# Recognition of a bacterial peroxiredoxin by a nanobody

The target, a bacterial peroxiredoxin: MMENNKKMLVFCGSDDPSKSFPPFMLGCGAQAMDMELTLFFTLSGLNIIRRGYAERIQLPGAPKTLPEFLQIAKENGARFIACSAAFPILGIKGDDFIEGVEYGGIAEFVSLAEEADVVLTFC

The starting nanobody (VHH): QVQLVESGGGSVQAGGSLRLSCAASGNISSIDIMGWFRQGPGKEREGVASIFLAIGLTYYTDSVKGRFTISQDNAKNTIYLQMNSLKPEDTAMYFCAGWRDQKHVSDELVEVDYWGRGTQVTVSS

Computed backbone of the complex, before any changes:
């Protein structure tokens, strides 16, 4: 069976457990099917990738914790992009996020979405 | 260069309202986002609210959510901050700011490119 390098882009706009877990359940699933995964975090979704925050986001009955999902996605090559548009208002510093997070604005999301084969949004 | 000129500051009793304005002039195509910051007595400057000019997307810090509303008038290149239910802790110099949306992925932080002179807001108990 020929592998397919299609691209999945996931918009993560909320740290509510019902909206922060599905991005990884579906995103890690996409990686298992050999898709390239990019996750774009904004609004309260930025909290998912703040140092020490993901372990506080809990979904009863989930098959993995959110930190475990983050690690699996990252080990499989996922890109984590933090939306920088509000960084000045938020007072974001360079060590606020977990390792390997990249920064990009609204224009970067649109460019990524233009190239993506699948775009999912969780707000 | 971009110039940002604030107006509308003043004194009000707790529970009152004020509306700030910030007019942008010059090379306004060099800014994508405008916002408000404030600096209270003995405190560091902190963010209040921002608006992405092309699409109207807004952000508010938790301390002002539900009380302050940022808006824009694109024809006048002006943003506003409607401040309702004012508290003494809102007393501060309020600064208008402008910066660019990040067009390419980077590990460099976004900083404010342009600052206004500020306008004083004083809320008495």
């Amino acid at each position: 069976m020929m592998e397919n390098n299609k691209k999945m882009l996931v918009f993560c706009g909320s740290d509510d457990p019902s909206k922060s877990f599905p991005p990884f359940m579906l995103g890690c699933g996409a990686q298992a099917m050999d898709m390239e995964l990019t996750l774009f975090f904004t609004l309260s979704g930025l909290n998912i990738i703040r140092r020490g925050y993901a372990e506080r986001i809990q979904l009863p009955g989930a098959p993995k914790t959110l930190p475990e999902f983050l690690q699996i996605a990252k080990e499989n090559g996922a890109r984590f992009i933090a939306c920088s548009a509000a960084f000045p208002i938020l007072g974001i510093k360079g060590d606020d996020f977990i390792e390997g997070v990249e920064y990009g604005g609204i224009a970067e999301f649109v460019s990524l979405a233009e190239e993506a084969d699948v775009v999912l949004t969780f707000c | 260069q971009v110039q940002l000129v604030e107006s509308g500051g003043g004194s009000v009793q707790a529970g009152g309202s004020l509306r700030l304005s910030c007019a942008a002039s010059g090379n306004i195509s060099s800014i994508d986002i405008m916002g408000w910051f404030r600096q209270g007595p003995g405190k560091e400057r902190e963010g209040v609210a921002s608006i992405f000019l092309a699409i109207g997307l807004t952000y508010y810090t938790d301390s002002v959510k539900g009380r302050f509303t940022i808006s824009q008038d694109n024809a006048k290149n002006t943003i506003y901050l409607q401040m309702n239910s004012l508290k003494p802790e809102d007393t501060a110099m309020y600064f208008c700011a402008g910066w660019r949306d990040q067009k390419h992925v980077s590990d460099e932080l976004v900083e404010v490119d342009y600052w206004g002179r500020g306008t004083q807001v004083t809320v008495s108990s």

The site centered on two stretches of the target. One, from S84 to G94, presented the nonpolar run A85, A86, F87, P88 and I89. The other, from E102 to E108, offered backbone hydrogen bonds alongside Y103 and I106. Residues are numbered sequentially along each chain, without an antibody numbering scheme.

The binder's CDR3 spanned both stretches, supported by CDR1, CDR2 and framework residue F37. All structures and effects described here were computed, and none was measured by experiment. Each variant was made from the best design up to that point, called the parent.

1. With I33N, D101Q and L109I, the binder's predicted affinity fell sharply. No reliable pose emerged. In the parent, I33 had touched target A85, D101 had hydrogen-bonded to the backbone of target I106 and A107, and L109 had rested among target F87, K93, G94 and Y103. Disturbing any of these could have been responsible.

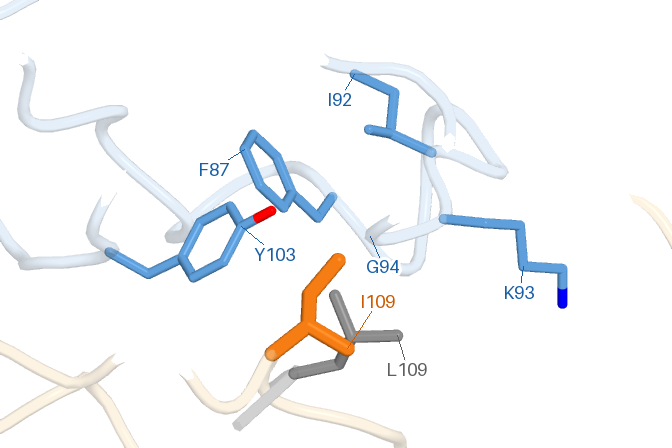
The L109I swap, with the old side chain in gray, the new one in orange, and target F87, K93 and Y103 in blue. Each close-up shows one of several predicted models, with close polar atoms joined by dashes; only those that persist from model to model count as bonds in the text.

2. D101H and D107E left the nanobody a much weaker binder in the prediction, again without a dependable pose. Binder D107 had only grazed target Y103, so the likelier cause was the removal of D101, whose carboxylate is well suited to accepting backbone hydrogen bonds.

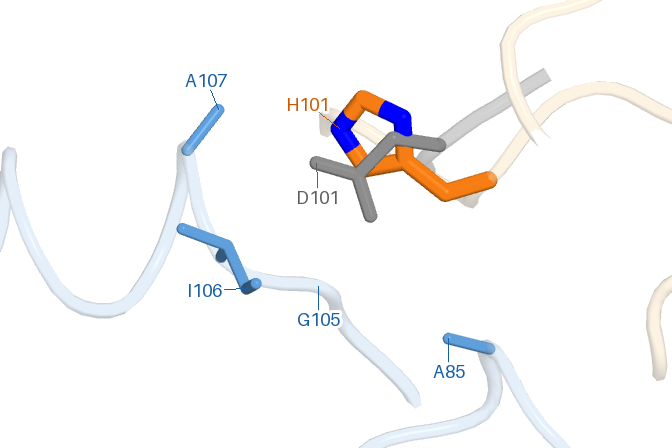
D101H beside target G105, I106 and A107.

3. Y59V and L109D, placed in the parent, seemed inconsequential for modelled binding and were not kept. Binder V59 retained target A86 and L90 but released I89, which binder T61 picked up. Binder D109 still lay against target F87 and Y103, and its new hydrogen bond to the G94 backbone may have offset the lost nonpolar contact.

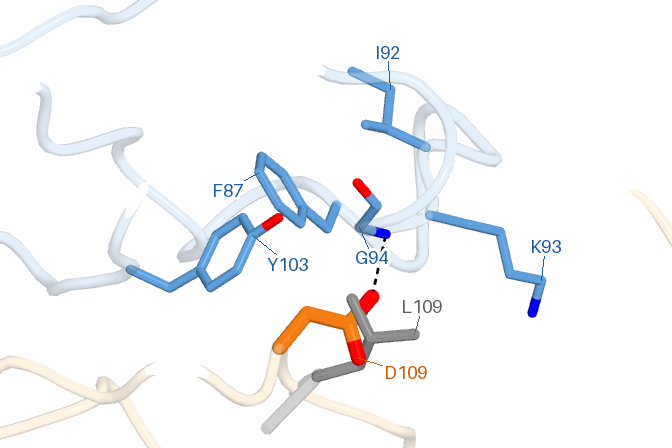
L109D among target F87, K93, G94 and Y103.

4. Once I33W, L57I and D107K were introduced, the predicted interaction strengthened, and this variant became the parent. In CDR1, W33 kept target A85 and also reached I106. In CDR2, I57 settled against that same I106, which leucine had merely brushed, while binder K107 remained peripheral. Fuller burial of target I106 plausibly outweighed the losses, which included the hydrogen bond from binder W99 to the target A85 backbone.

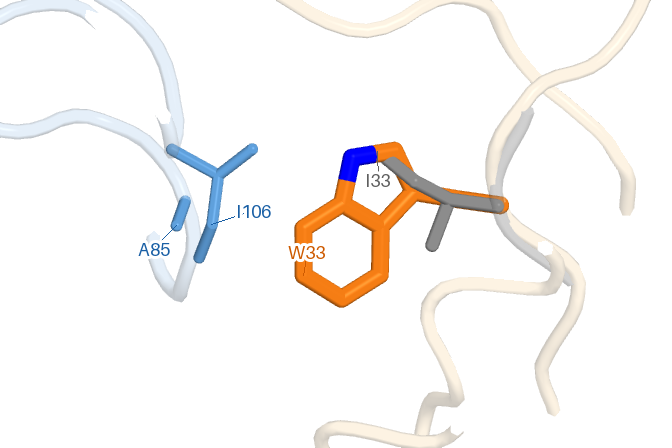
I33W near target A85 and I106, with the old binder superimposed on the new pose.

5. Relative to the parent, the reversal W33I weakened the computed association, so tryptophan stayed. The isoleucine reached only target A85, and binder I57 also lost its hold on target I106. Two hydrogen bonds to the target backbone returned but did not compensate. This single swap showed that W33 contributed in its own right, probably because its broad ring bridged two nonpolar residues.

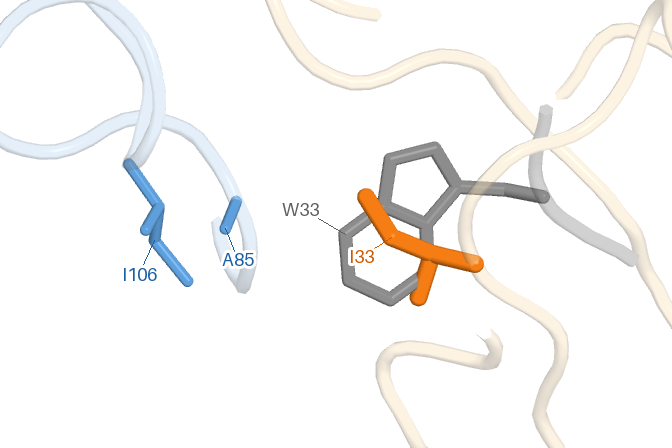
W33I beside target A85 and I106.

6. The binder bearing Q102L was predicted to engage the target more tightly than the parent, and replaced it. This CDR3 position still lay against target Y103 and G104, although its backbone hydrogen bond to target G105 disappeared. Leucine may have suited that surface because it costs less to remove from water than a glutamine amide.

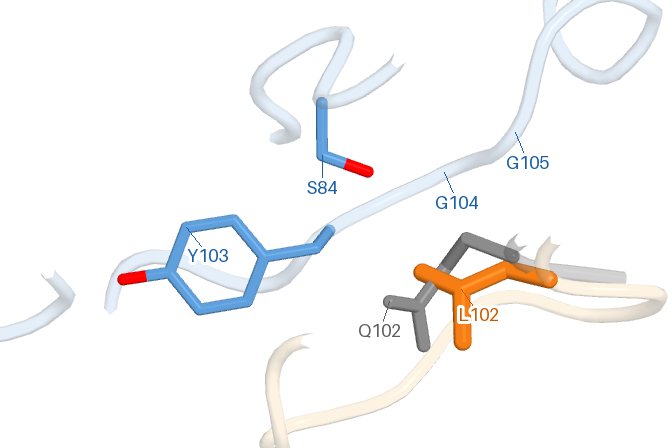
Q102L against target Y103, G104 and G105.

7. When the binder carried Y59I, its predicted affinity held about steady, and the parent was retained. Isoleucine kept the tyrosine's contacts with target A85 and A86 and added I89, which binder T61 and W99 now met too. Binder D101 lost its packing against target I106, so gains and losses may have cancelled.

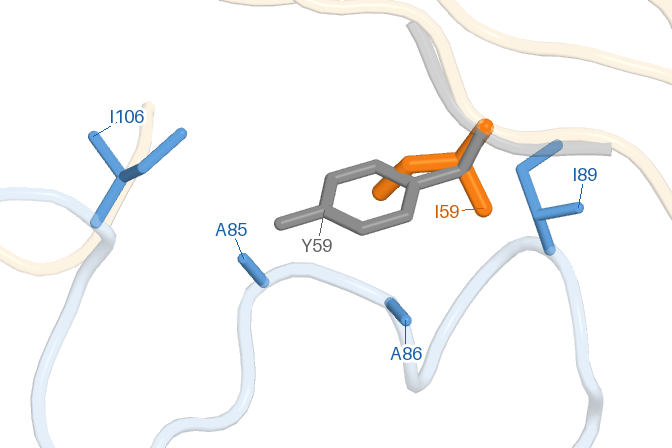
Y59I near target A85, A86 and I89.

8. V105L, S106Y and L109V made the nanobody a far weaker binder by computation, with no trustworthy pose. In the parent's CDR3, V105 had contacted target I81, E102 and E108, S106 had paired backbone to backbone with target Y103, and L109 had leaned on that same tyrosine. Reshaping all three side chains may have unseated the loop.

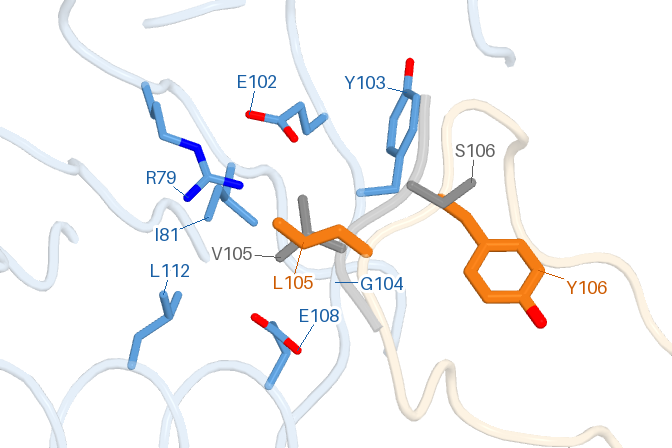
V105L and S106Y beside target I81, E102, Y103 and E108.

9. L102A with V105I appeared strongly unfavorable to predicted binding. Binder I105 kept the valine's partners and added target L112, but A102 gave up the leucine's packing on target Y103 and G104. Binder I57 and D101 also stopped packing against target I106. The shortened side chain at 102 was a plausible cause, though it was not tested alone.

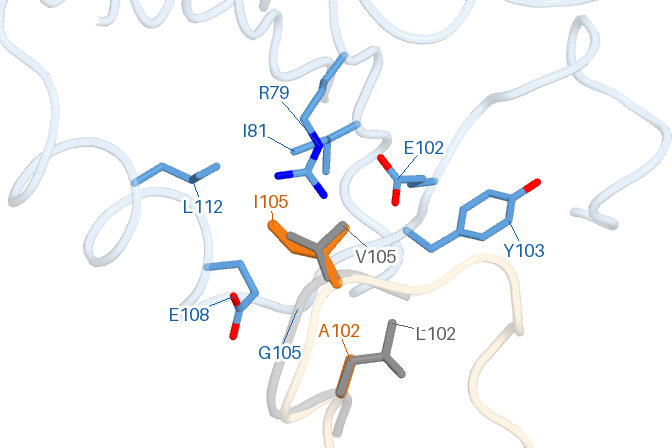
V105I and L102A near target I81, Y103, E108 and L112.

10. After Y59I and H104E were introduced, the modelled interaction strengthened, and both were carried forward. Binder I59 traded target A85 for I89, where binder T61 and W99 joined it. Binder E104, like the histidine, only skimmed target Y103 and E108. Since Y59I alone had made little difference to the same parent, the gain apparently required H104E, by itself or in combination. The contacts did not explain why.

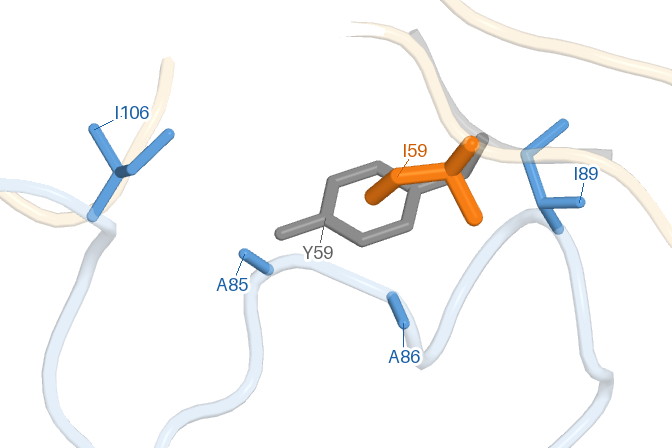
Y59I with target A85, A86, I89 and I106.

11. Compared with the new parent, I57M and V105L greatly weakened the predicted association. Binder M57 still met target I106, but binder W33 no longer did. Binder L105 lost target E102, and I59 lost target I89, although a few contacts formed elsewhere. Both swaps removed a β-branched side chain, whose compact shape may have supported the surrounding fit.

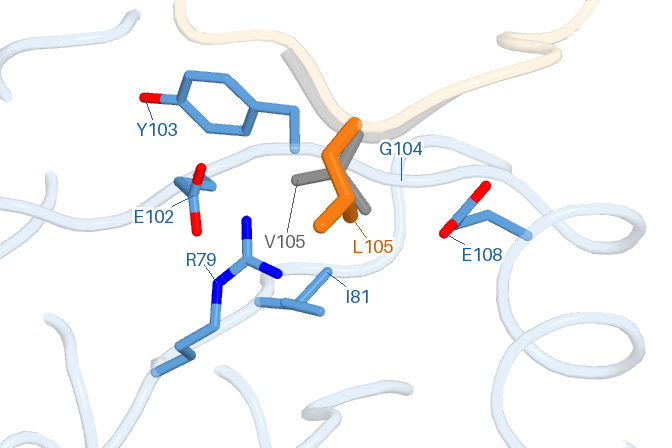
V105L beside target I81, E102 and E108.

12. The binder with F52G and L109D engaged the target far less tightly in the model. The pose shifted, and neither new residue made a stable contact. Target I106 lost binder F52 and W33, though it gained I55. Because L109D had been tolerated in variant 3, suspicion fell on removal of the CDR2 aromatic ring, but the two backgrounds differed.

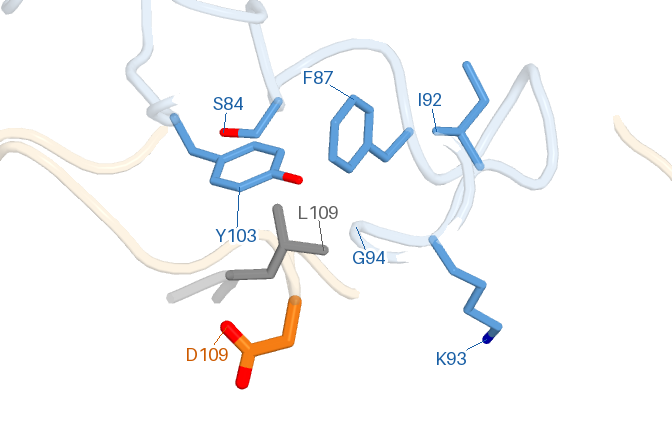
L109D near target F87, K93 and Y103.

13. With I57V, K103L and L109Y, expected affinity dropped steeply. Binder V57 scarcely reached target I106, and binder position 103 stayed marginal beside target E108. Binder Y109 kept the leucine's partners and added target G94. Thinner cover over target I106 or an awkward fit of the larger ring could have accounted for the result.

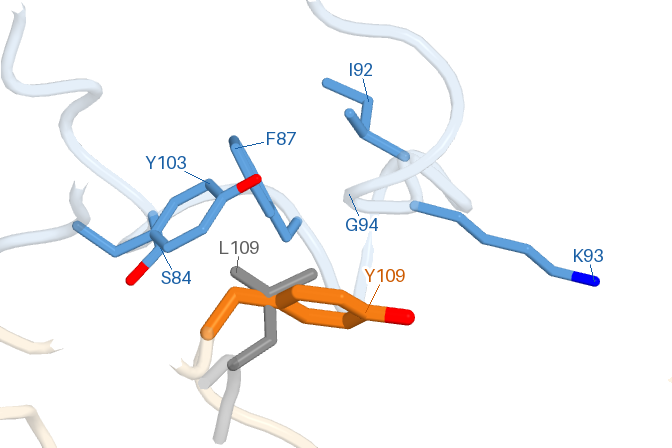
L109Y among target F87, K93, G94 and Y103.

14. S50T and I57V left a much weaker predicted binder. Binder T50 touched target I89 as serine had, but binder I59 and T61 lost that contact, perhaps displaced by the added methyl group. Binder V57 again fell short of target I106. Both of these target isoleucines were thus less well covered.

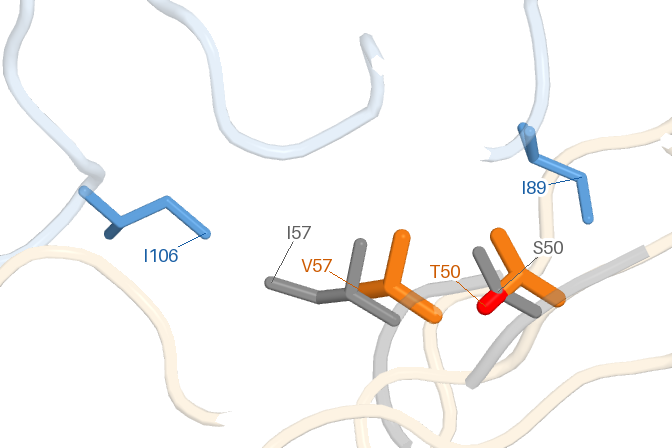
S50T and I57V with target I89 and I106.

15. F52P, D101Y and L109V together seemed highly unfavorable to computed binding, and the complex could not be placed with confidence. The swaps removed the ring that had covered target I106, the aspartate bonded to its backbone, and the leucine beside target F87, K93 and Y103. Their effects could not be separated.

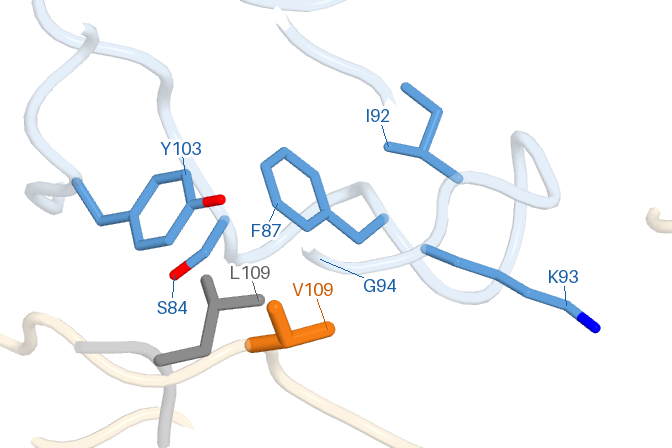
L109V beside target F87, K93 and Y103.

16. Once I57F and L109F were in place, the predicted interaction weakened greatly. Binder F57 still contacted target I106, and F109 added target I92 and G94 to the leucine's partners. The contacts offered no clear explanation, although accommodating the larger rings may have imposed strain.

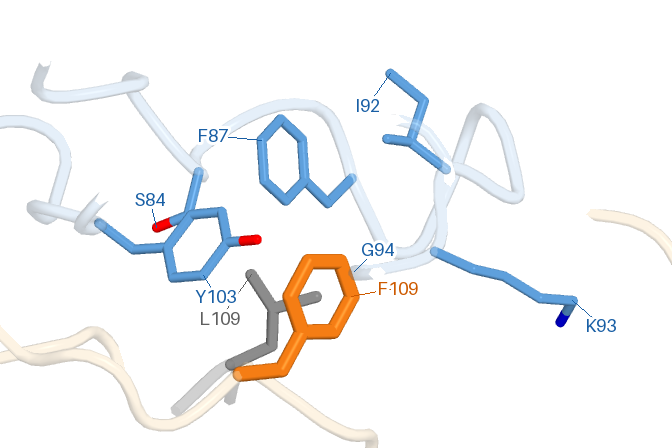
L109F among target F87, I92, K93, G94 and Y103.

The best design was variant 10, which carried I33W, L57I, Y59I, Q102L, H104E and D107K. It was predicted to bind far better than the starting nanobody, and its interface was modelled with confidence.

Its sequence: QVQLVESGGGSVQAGGSLRLSCAASGNISSIDWMGWFRQGPGKEREGVASIFLAIGITIYTDSVKGRFTISQDNAKNTIYLQMNSLKPEDTAMYFCAGWRDLKEVSKELVEVDYWGRGTQVTVSS

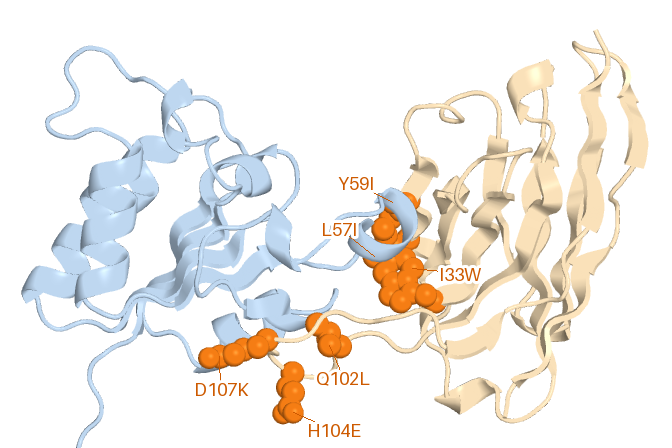
The final complex, with the target in pale blue, the binder in pale orange, and side chains that differ from the start as orange spheres.

The predictions favored close nonpolar cover over two target isoleucines. Target I106 was best served by the binder's aromatic W33 and F52 together with I57, and the evidence was most direct for W33. Target I89 was surrounded by binder F37, S50, I59, T61 and W99, although tyrosine at 59 did about as well as isoleucine. In CDR3, the favored design used D101 and the main chain of S106 to hydrogen-bond to the target backbone, leucine at 102 over target Y103 and G104, and the aliphatic V105 and L109. Glutamate at binder position 104 helped in the presence of I59, for reasons that remained unclear.

The predictions argued against replacing binder D101 or F52, shrinking W33 or L102, altering I57 or V105, enlarging S50 or S106, and putting an aromatic ring at 109. Most of these cautions rested on combined swaps. Added contacts alone did not ensure better predicted binding, which appeared to depend on how well each side chain's size and shape fitted its place.